Design review of a minibinder against YaaA

The site on the S4 domain-containing protein YaaA poses a mixed chemical problem. Glycines leave a stretch of backbone exposed, and around them lie basic, acidic and aromatic side chains, all of which a binder has to accommodate on one surface.

Target sequence: MKSIDIRDAYITLGQFLKLADCISTGGEAKFFLQENVVMINGDPDNRRGRKLVPGDRIEVEGCGAFEVRQQT

Starting design, a helical minibinder of 80 residues: SERKRIRALLSFLLAHAIVQRLRREGGVEAVRRVAKQRLRARGSSQAEIDMIDGMSAEQVMDAAEEILVDALEEYFKRLQ

Modelled complex:
């Protein structure tokens, strides 16, 4: 499981996918989320605008499992 | 559905091509300028407008691509 450091209080799931290298560009997020299941803290949630905060755990089908951490 | 999947893919591919063309032609600063102009016209806070200046070129173009995907997908939906 990998850690993804964020500078702000949150990032959206769409921004997260690029930061985690699950997608290559921001525009890819919508198509990717239509094709792959995302679990956030054990619950399915594929909304591109879903806010992720430090401590959130994300499992992305075909990409991996991640935890959001606050950058210090 | 297959129709929704195809629409989403086409919307992304076209948006990406447009955004990549803009990057090659040095359009990042023009996009930044237009974004700020539109936010000012809508009465957005100075903080929101200043965020545009703090975004990297990559961040600006990623955001533009996301917006364009949504616009193109809506356009293609209306054609069906």
């Amino acid at each position: 499981m990998k850690s993804i450091d964020i500078r702000d209080a949150y990032i959206t799931l769409g921004q997260f996918l690029k930061l985690a290298d699950c997608i290559s560009t921001g525009g890819e997020a919508k198509f990717f989320l239509q094709e792959n299941v995302v679990m956030i803290n054990g619950d399915p949630d594929n909304r591109r605008g879903r806010k992720l905060v430090p401590g959130d755990r994300i499992e992305v089908e075909g990409c991996g499992a991640f935890e959001v951490r606050q950058q210090t | 559905s297959e129709r929704k999947r195809i629409r989403a893919l086409l919307s992304f591919l076209l948006a990406h091509a447009i955004v990549q063309r803009l990057r090659r032609e040095g359009g990042v600063e023009a996009v930044r300028r237009v974004a700020k102009q539109r936010l000012r016209a809508r009465g957005s806070s100075q903080a929101e407008i200043d965020m545009i200046d703090g975004m990297s070129a990559e961040q600006v173009m990623d955001a533009a691509e996301e917006i364009l995907v949504d616009a193109l997908e809506e356009y293609f939906k209306r054609l069906q």

All structures and binding effects here were predicted by a model, and none is an experimental finding. The starting binder faced the target with helices 1 and 4 and served as the first running best.

The first design made the edit Asp70Ser in helix 4, where the aspartate formed salt bridges with target Lys30 and Arg48. With this edit, the complex was predicted to be far less stable, and no reliable pose emerged. A short, neutral serine probably could not stand in for a carboxylate between basic side chains.

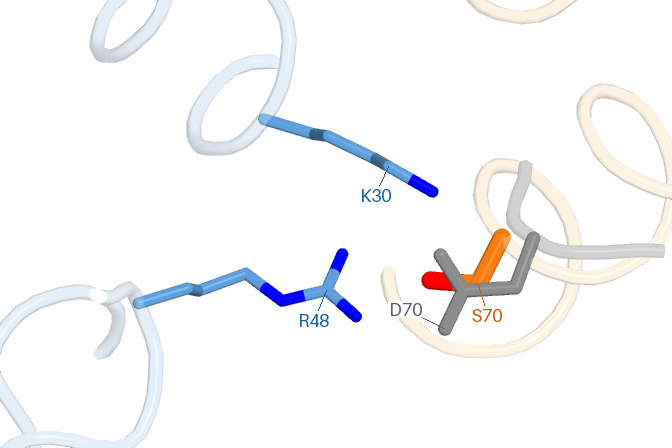
Asp70Ser overlaid on the earlier pose, with the old side chain gray, the new one orange, and target Lys30 and Arg48 blue. Each close-up shows one of several predicted models, with close polar atoms joined by dashes; some don't hold up in repeat predictions, and the text doesn't count them.

Glu66Asp shortened a helix 4 residue that rested against target Gly26. The variant was expected to be much less able to bind, and its placement was uncertain. Since the charge was preserved, reach or glutamate's greater preference for helices may have mattered.

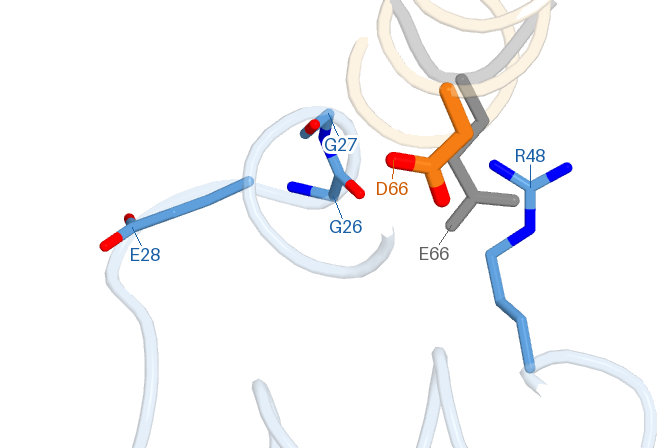
Glu66Asp on the earlier pose, near target Gly26, Gly27, Glu28 and Arg48.

Ala8Thr+Glu73Asp changed a helix 1 alanine that grazed target Phe31 and Gln34, and a helix 4 glutamate that lay against target Lys30 in a salt bridge. Given these edits, the model expected improved binding, and the design became the running best. Thr8 packed against target Lys30, Phe31 and Gln34 and hydrogen-bonded to that glutamine, while Asp73 kept the salt bridge. Binder Glu66 also moved from target Gly26 to pair with target Arg48. Fuller packing at position 8 was a plausible cause, though neither edit was tried alone.

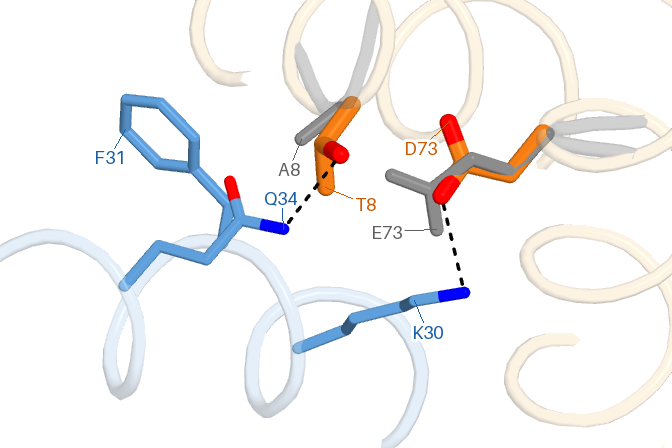
Ala8Thr+Glu73Asp with target Lys30, Phe31 and Gln34.

Ala15Arg+Ile52Leu altered residues in helices 1 and 3 that had no lasting contact with the target. The resulting complex was computed to be far less stable and had no dependable pose. Interface contacts did not explain this, but the binder's own packing may have suffered.

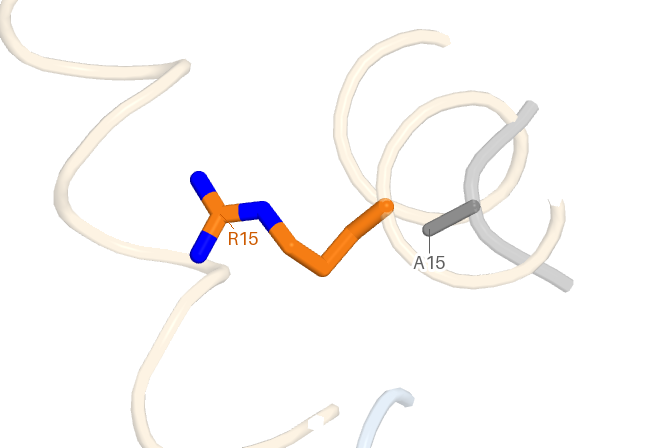
Ala15Arg, with no target residue near enough to draw.

Glu58His+Glu65Asp changed two acids in helix 4. Glu58 formed a salt bridge with target Lys18, while Glu65 lay against target Gly27 and hydrogen-bonded to its backbone and to target Thr25. The pair was predicted to leave the binder much less able to bind, with its contacts unresolved. A lost charge pair, a shorter reach to the backbone, or both could have been responsible.

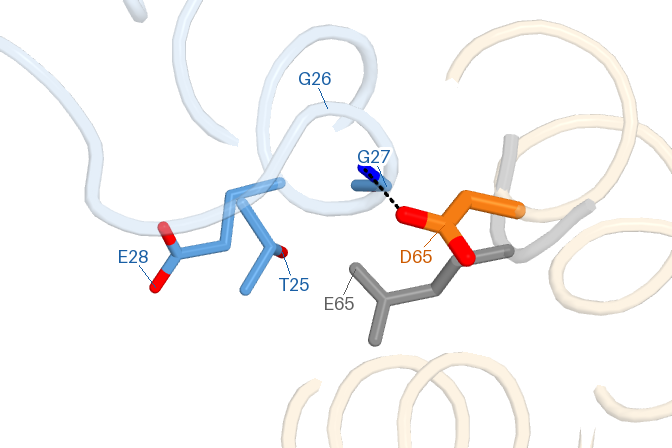
Glu65Asp with target Thr25, Gly26, Gly27 and Glu28.

Glu66Lys reversed the charge of the residue now paired with target Arg48. The model expected sharply diminished binding and could not place the binder with confidence. A lysine would probably be repelled by this basic patch.

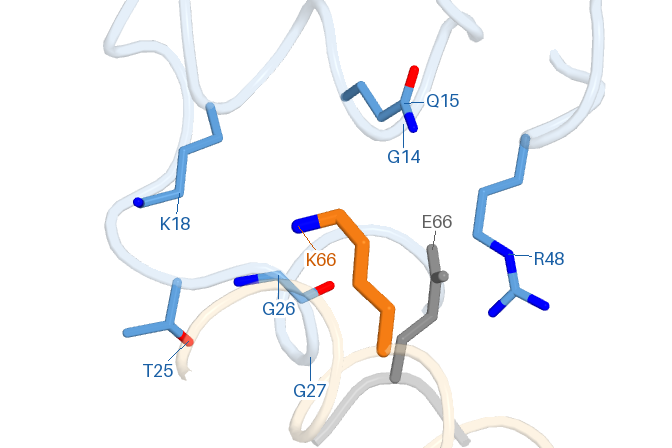
Glu66Lys on the earlier pose, near target Lys18, Gly26, Gly27 and Arg48.

Glu65His replaced the acid that hydrogen-bonded to target Thr25 and the Gly27 backbone. The modelled complex was far less stable, with no trustworthy geometry. An imidazole ring likely could not accept those hydrogen bonds as the carboxylate had.

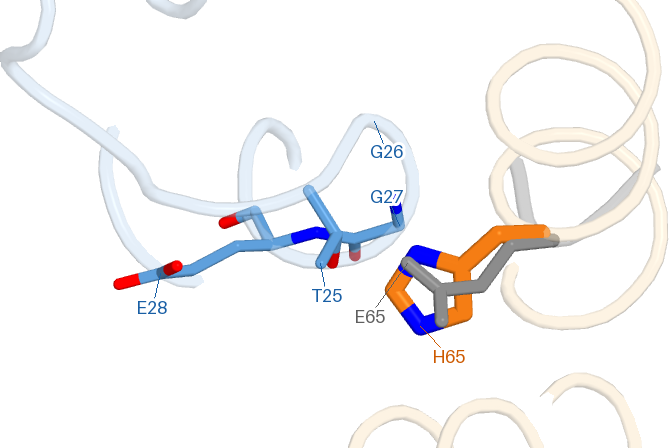
Glu65His on the earlier pose, beside target Thr25 through Glu28.

Asp62Thr+Val69Ile edited the middle of helix 4. Asp62 paired with target Lys18, touched target Thr25 and Gly26, and hydrogen-bonded to that glycine's backbone, while Val69 rested on target Gly27 and Lys30. The variant was expected to be far less able to bind, and no clear pose formed. Threonine removed a charge and isoleucine may have crowded a close fit, but their effects could not be separated.

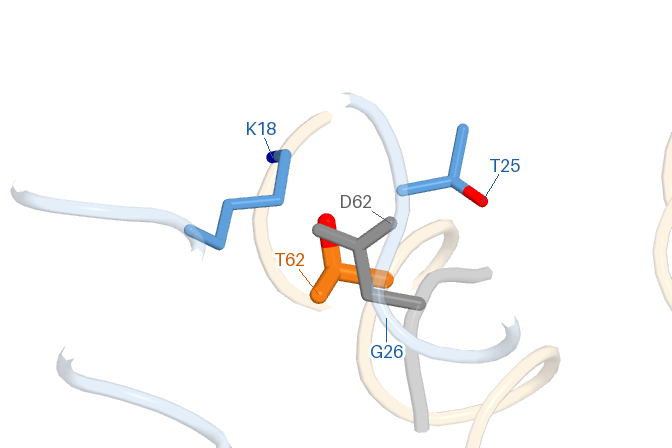
Asp62Thr on the earlier pose, with target Lys18, Thr25 and Gly26.

Thr8Gln+Glu58Tyr replaced the threonine lying against target Lys30, Phe31 and Gln34, and the acid paired with target Lys18. Given both edits, predicted binding was greatly diminished and the new contacts were uncertain. Glutamine may have been too long for its site, or the lost salt bridge may have dominated.

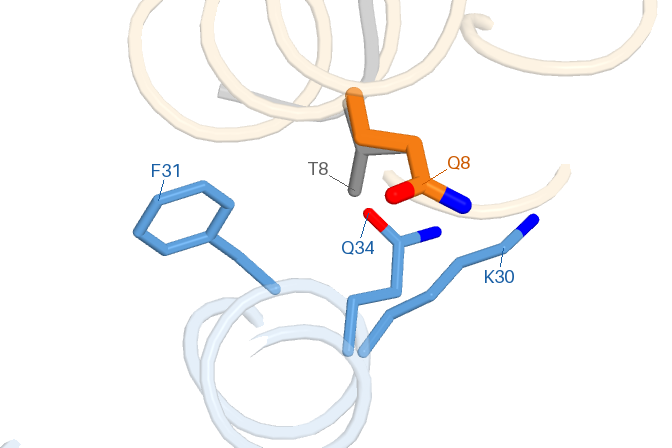
Thr8Gln on the earlier pose, with target Lys30, Phe31 and Gln34.

Glu66Tyr+Asp73Ser exchanged the acids paired with target Arg48 and Lys30, respectively. The complex was predicted to be much less stable and lacked a credible pose. Helix 4 had probably become a poorer match for the target's positive charge, and tyrosine's bulk may have contributed.

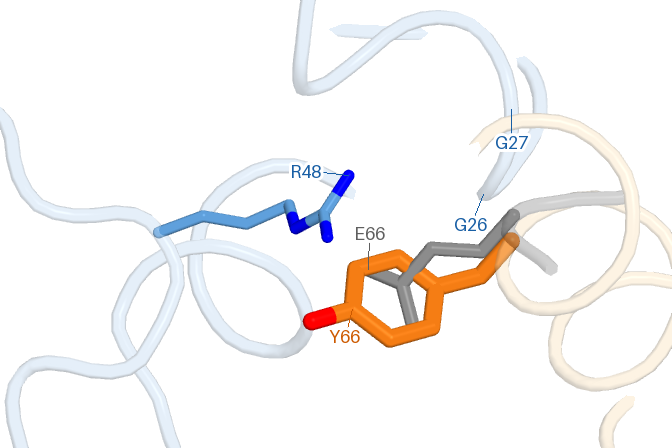
Glu66Tyr on the earlier pose, with target Gly26, Gly27 and Arg48.

Thr8Val+Asp73Glu replaced the threonine that hydrogen-bonded to target Gln34 and lengthened the acid paired with target Lys30. The variant was predicted to be better able to bind and became the running best. Val8 packed against target Lys30, Phe31 and Gln34 without the hydrogen bond, and Glu73 kept the salt bridge. This design differed from the start only by Ala8Val, which isolated valine as the source of the gain over that design. A compact, branched, nonpolar side chain probably suited the neighboring aromatic ring.

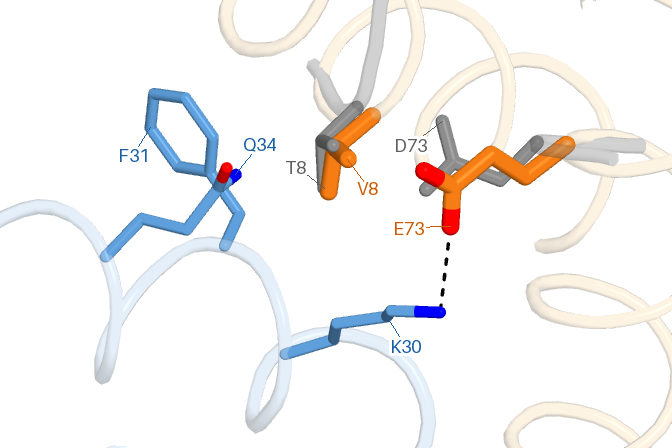
Thr8Val+Asp73Glu with target Lys30, Phe31 and Gln34.

Glu65Tyr+Glu73Gly changed the partner of target Thr25 and Gly27 and a partner of target Lys30. The model expected much weaker binding and settled on no pose. Losing the carboxylates was a likely cause, and glycine may also have loosened helix 4.

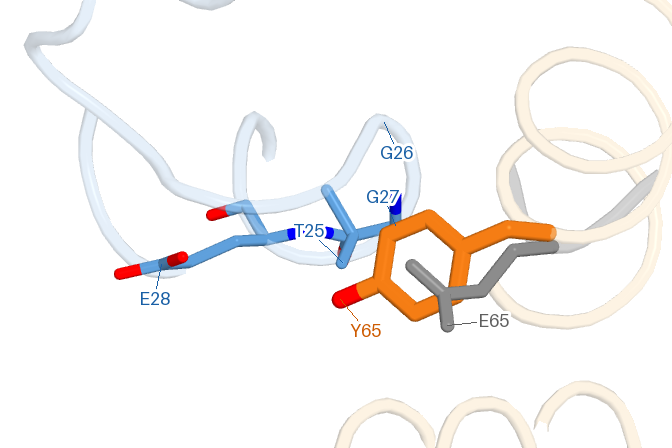
Glu65Tyr on the earlier pose, beside target Thr25 through Glu28.

Leu9Pro+Glu58Arg replaced a helix 1 leucine touching target Phe31 and the acid paired with target Lys18. The computed complex was far less stable, and its arrangement was unclear. Proline could have distorted the helix, while arginine would have set like charges together.

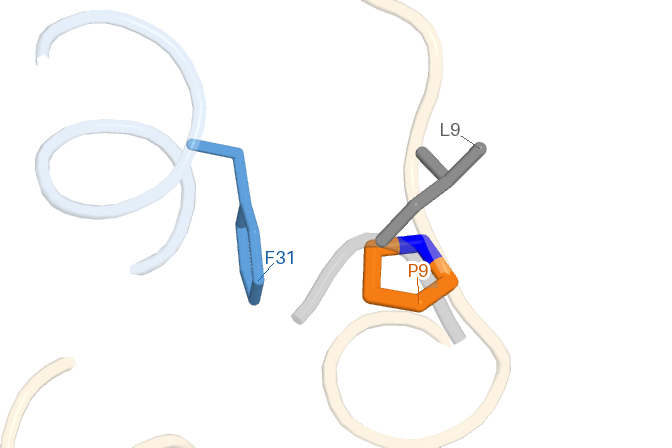
Leu9Pro with target Phe31.

Glu66Lys+Asp70Glu altered the acids paired with target Arg48, of which Asp70 also reached target Lys30. The binder was expected to be much less able to bind and could not be placed reliably. Glu66Lys alone had fared similarly, so this said little about glutamate at position 70.

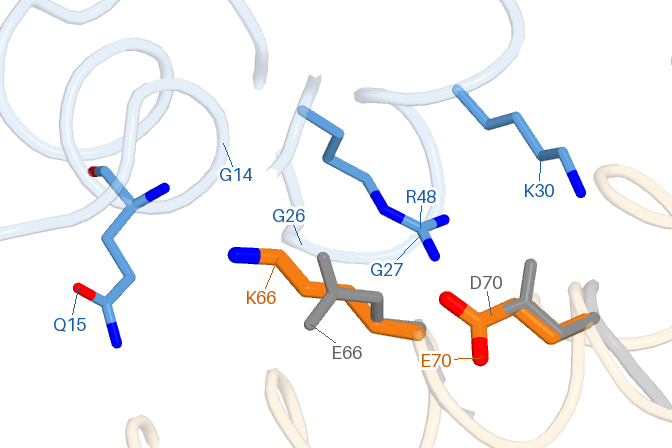
Glu66Lys+Asp70Glu on the earlier pose, near target Gly26, Gly27, Lys30 and Arg48.

Phe12Lys replaced the helix 1 ring that lay over target Gly27 and Glu28. Given this edit, modelled binding fell steeply, with no convincing pose. A flat ring probably covered the exposed backbone in a way that a flexible, charged chain could not, even with an acid nearby.

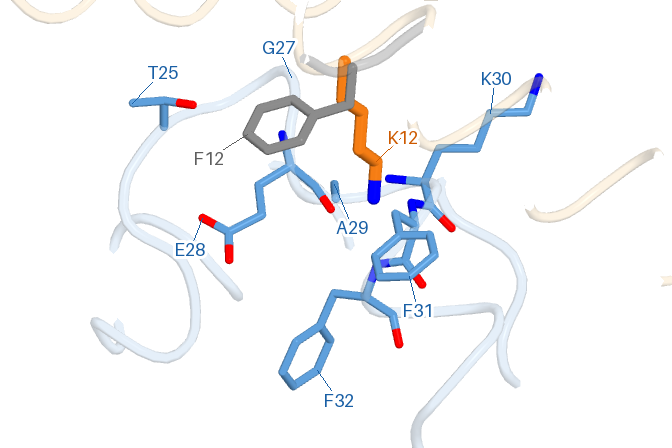
Phe12Lys on the earlier pose, near target Gly27, Glu28 and Phe31.

Val8Glu+Ala41Lys changed the valine nestled against target Lys30, Phe31 and Gln34, and a helix 2 alanine with no persistent target contact. The complex was predicted to be far less stable, and its contacts were undefined. Burying a charge beside the target's ring seemed the likelier cause, although that edit was not isolated.

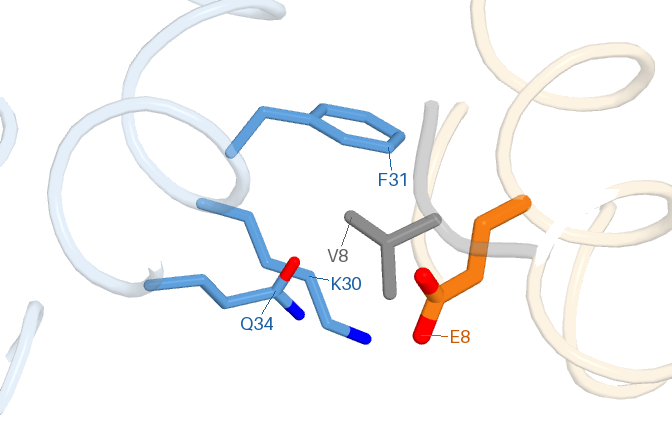
Val8Glu with target Lys30, Phe31 and Gln34.

Met51Lys changed a helix 3 residue that made no consistent contact with the target. The variant was expected to be better able to bind and became the running best. Lys51 only brushed target Tyr10, and binder Glu66 lost its salt bridge to target Arg48 while still resting against it. These contacts did not explain the gain.

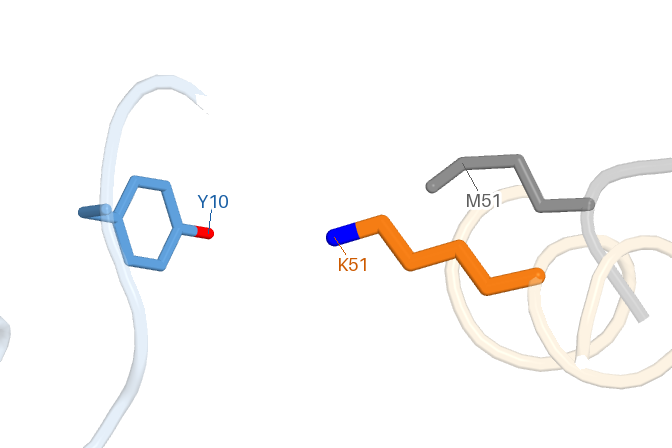
Met51Lys near target Tyr10, with the old binder overlaid on the new pose.

Lys4Gln+Glu73Tyr replaced a helix 1 lysine in glancing contact with target Gln34 and an acid paired with target Lys30. The model expected greatly diminished binding and gave no firm pose. Loss of the salt bridge was the simpler explanation, though a role for position 4 was not excluded.

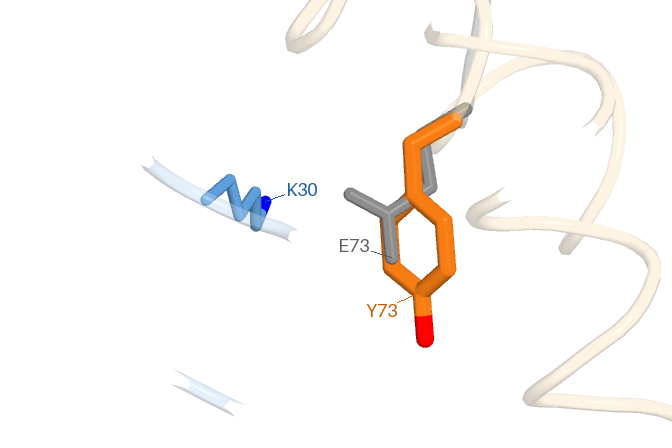
Glu73Tyr on the earlier pose, with target Lys30.

Glu65Gln+Glu73Phe changed the acid hydrogen-bonded to target Thr25 and Gly27, along with the same partner of target Lys30. The complex was computed to be much less stable, with an uncertain pose. Glutamine kept the length at position 65 but not the charge, and the loss of either acid might have been enough.

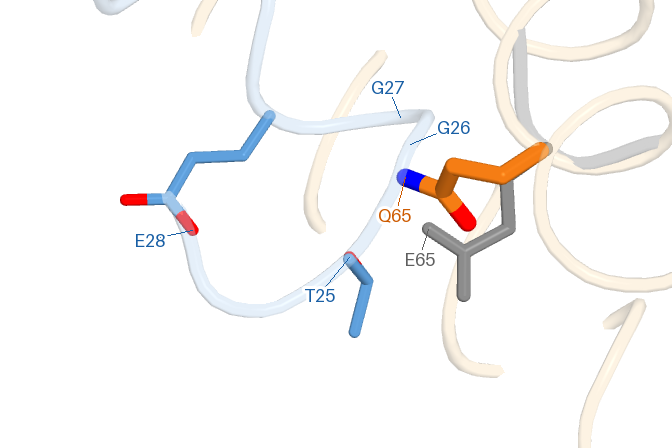
Glu65Gln on the earlier pose, beside target Thr25 through Glu28.

The best design overall carried Ala8Val+Met51Lys relative to the start. It was predicted to bind far better than the starting design, with a confidently modelled interface.

Final sequence: SERKRIRVLLSFLLAHAIVQRLRREGGVEAVRRVAKQRLRARGSSQAEIDKIDGMSAEQVMDAAEEILVDALEEYFKRLQ

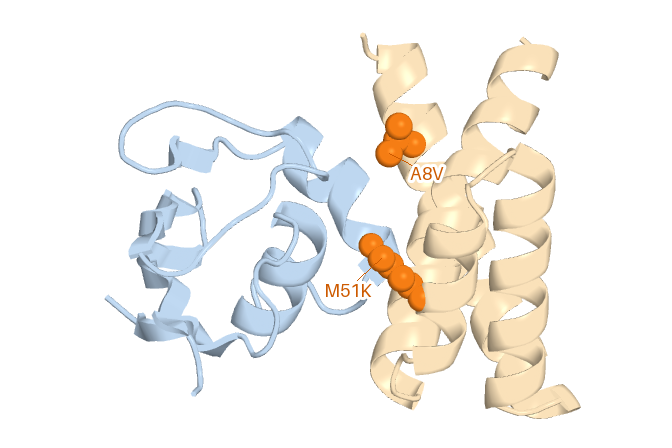
The final complex, with the target pale blue, the binder pale orange, and binder Val8 and Lys51 as orange spheres.

For this target, the predictions favored an acidic helix beside a largely nonpolar patch on a second helix. On binder helix 4, Glu58 and Asp62 paired with target Lys18, Asp70 with target Lys30 and Arg48, and Glu73 with target Lys30. Binder Glu65 hydrogen-bonded to target Thr25 and the Gly27 backbone, binder Val69 covered that glycine, and binder Glu66 lay against target Arg48. Single edits supported glutamate at 65 and 66 and aspartate at 70, whereas the evidence for 58, 62, 69 and 73 came from paired edits. Either acid appeared acceptable at 73, but aspartate did not serve at 66.

On helix 1, the predictions favored a compact nonpolar residue at position 8 beside target Phe31, and phenylalanine at 12 over target Gly27 and Glu28. Binder Leu9 and Arg5 completed that face, meeting target Phe31 and Glu35, respectively. Lysine at binder position 51 was favored for no evident structural reason. The predictions argued against neutralizing or reversing the helix 4 acids or placing lysine at 12, and, less certainly, against a long polar side chain at 8 or proline within helix 1.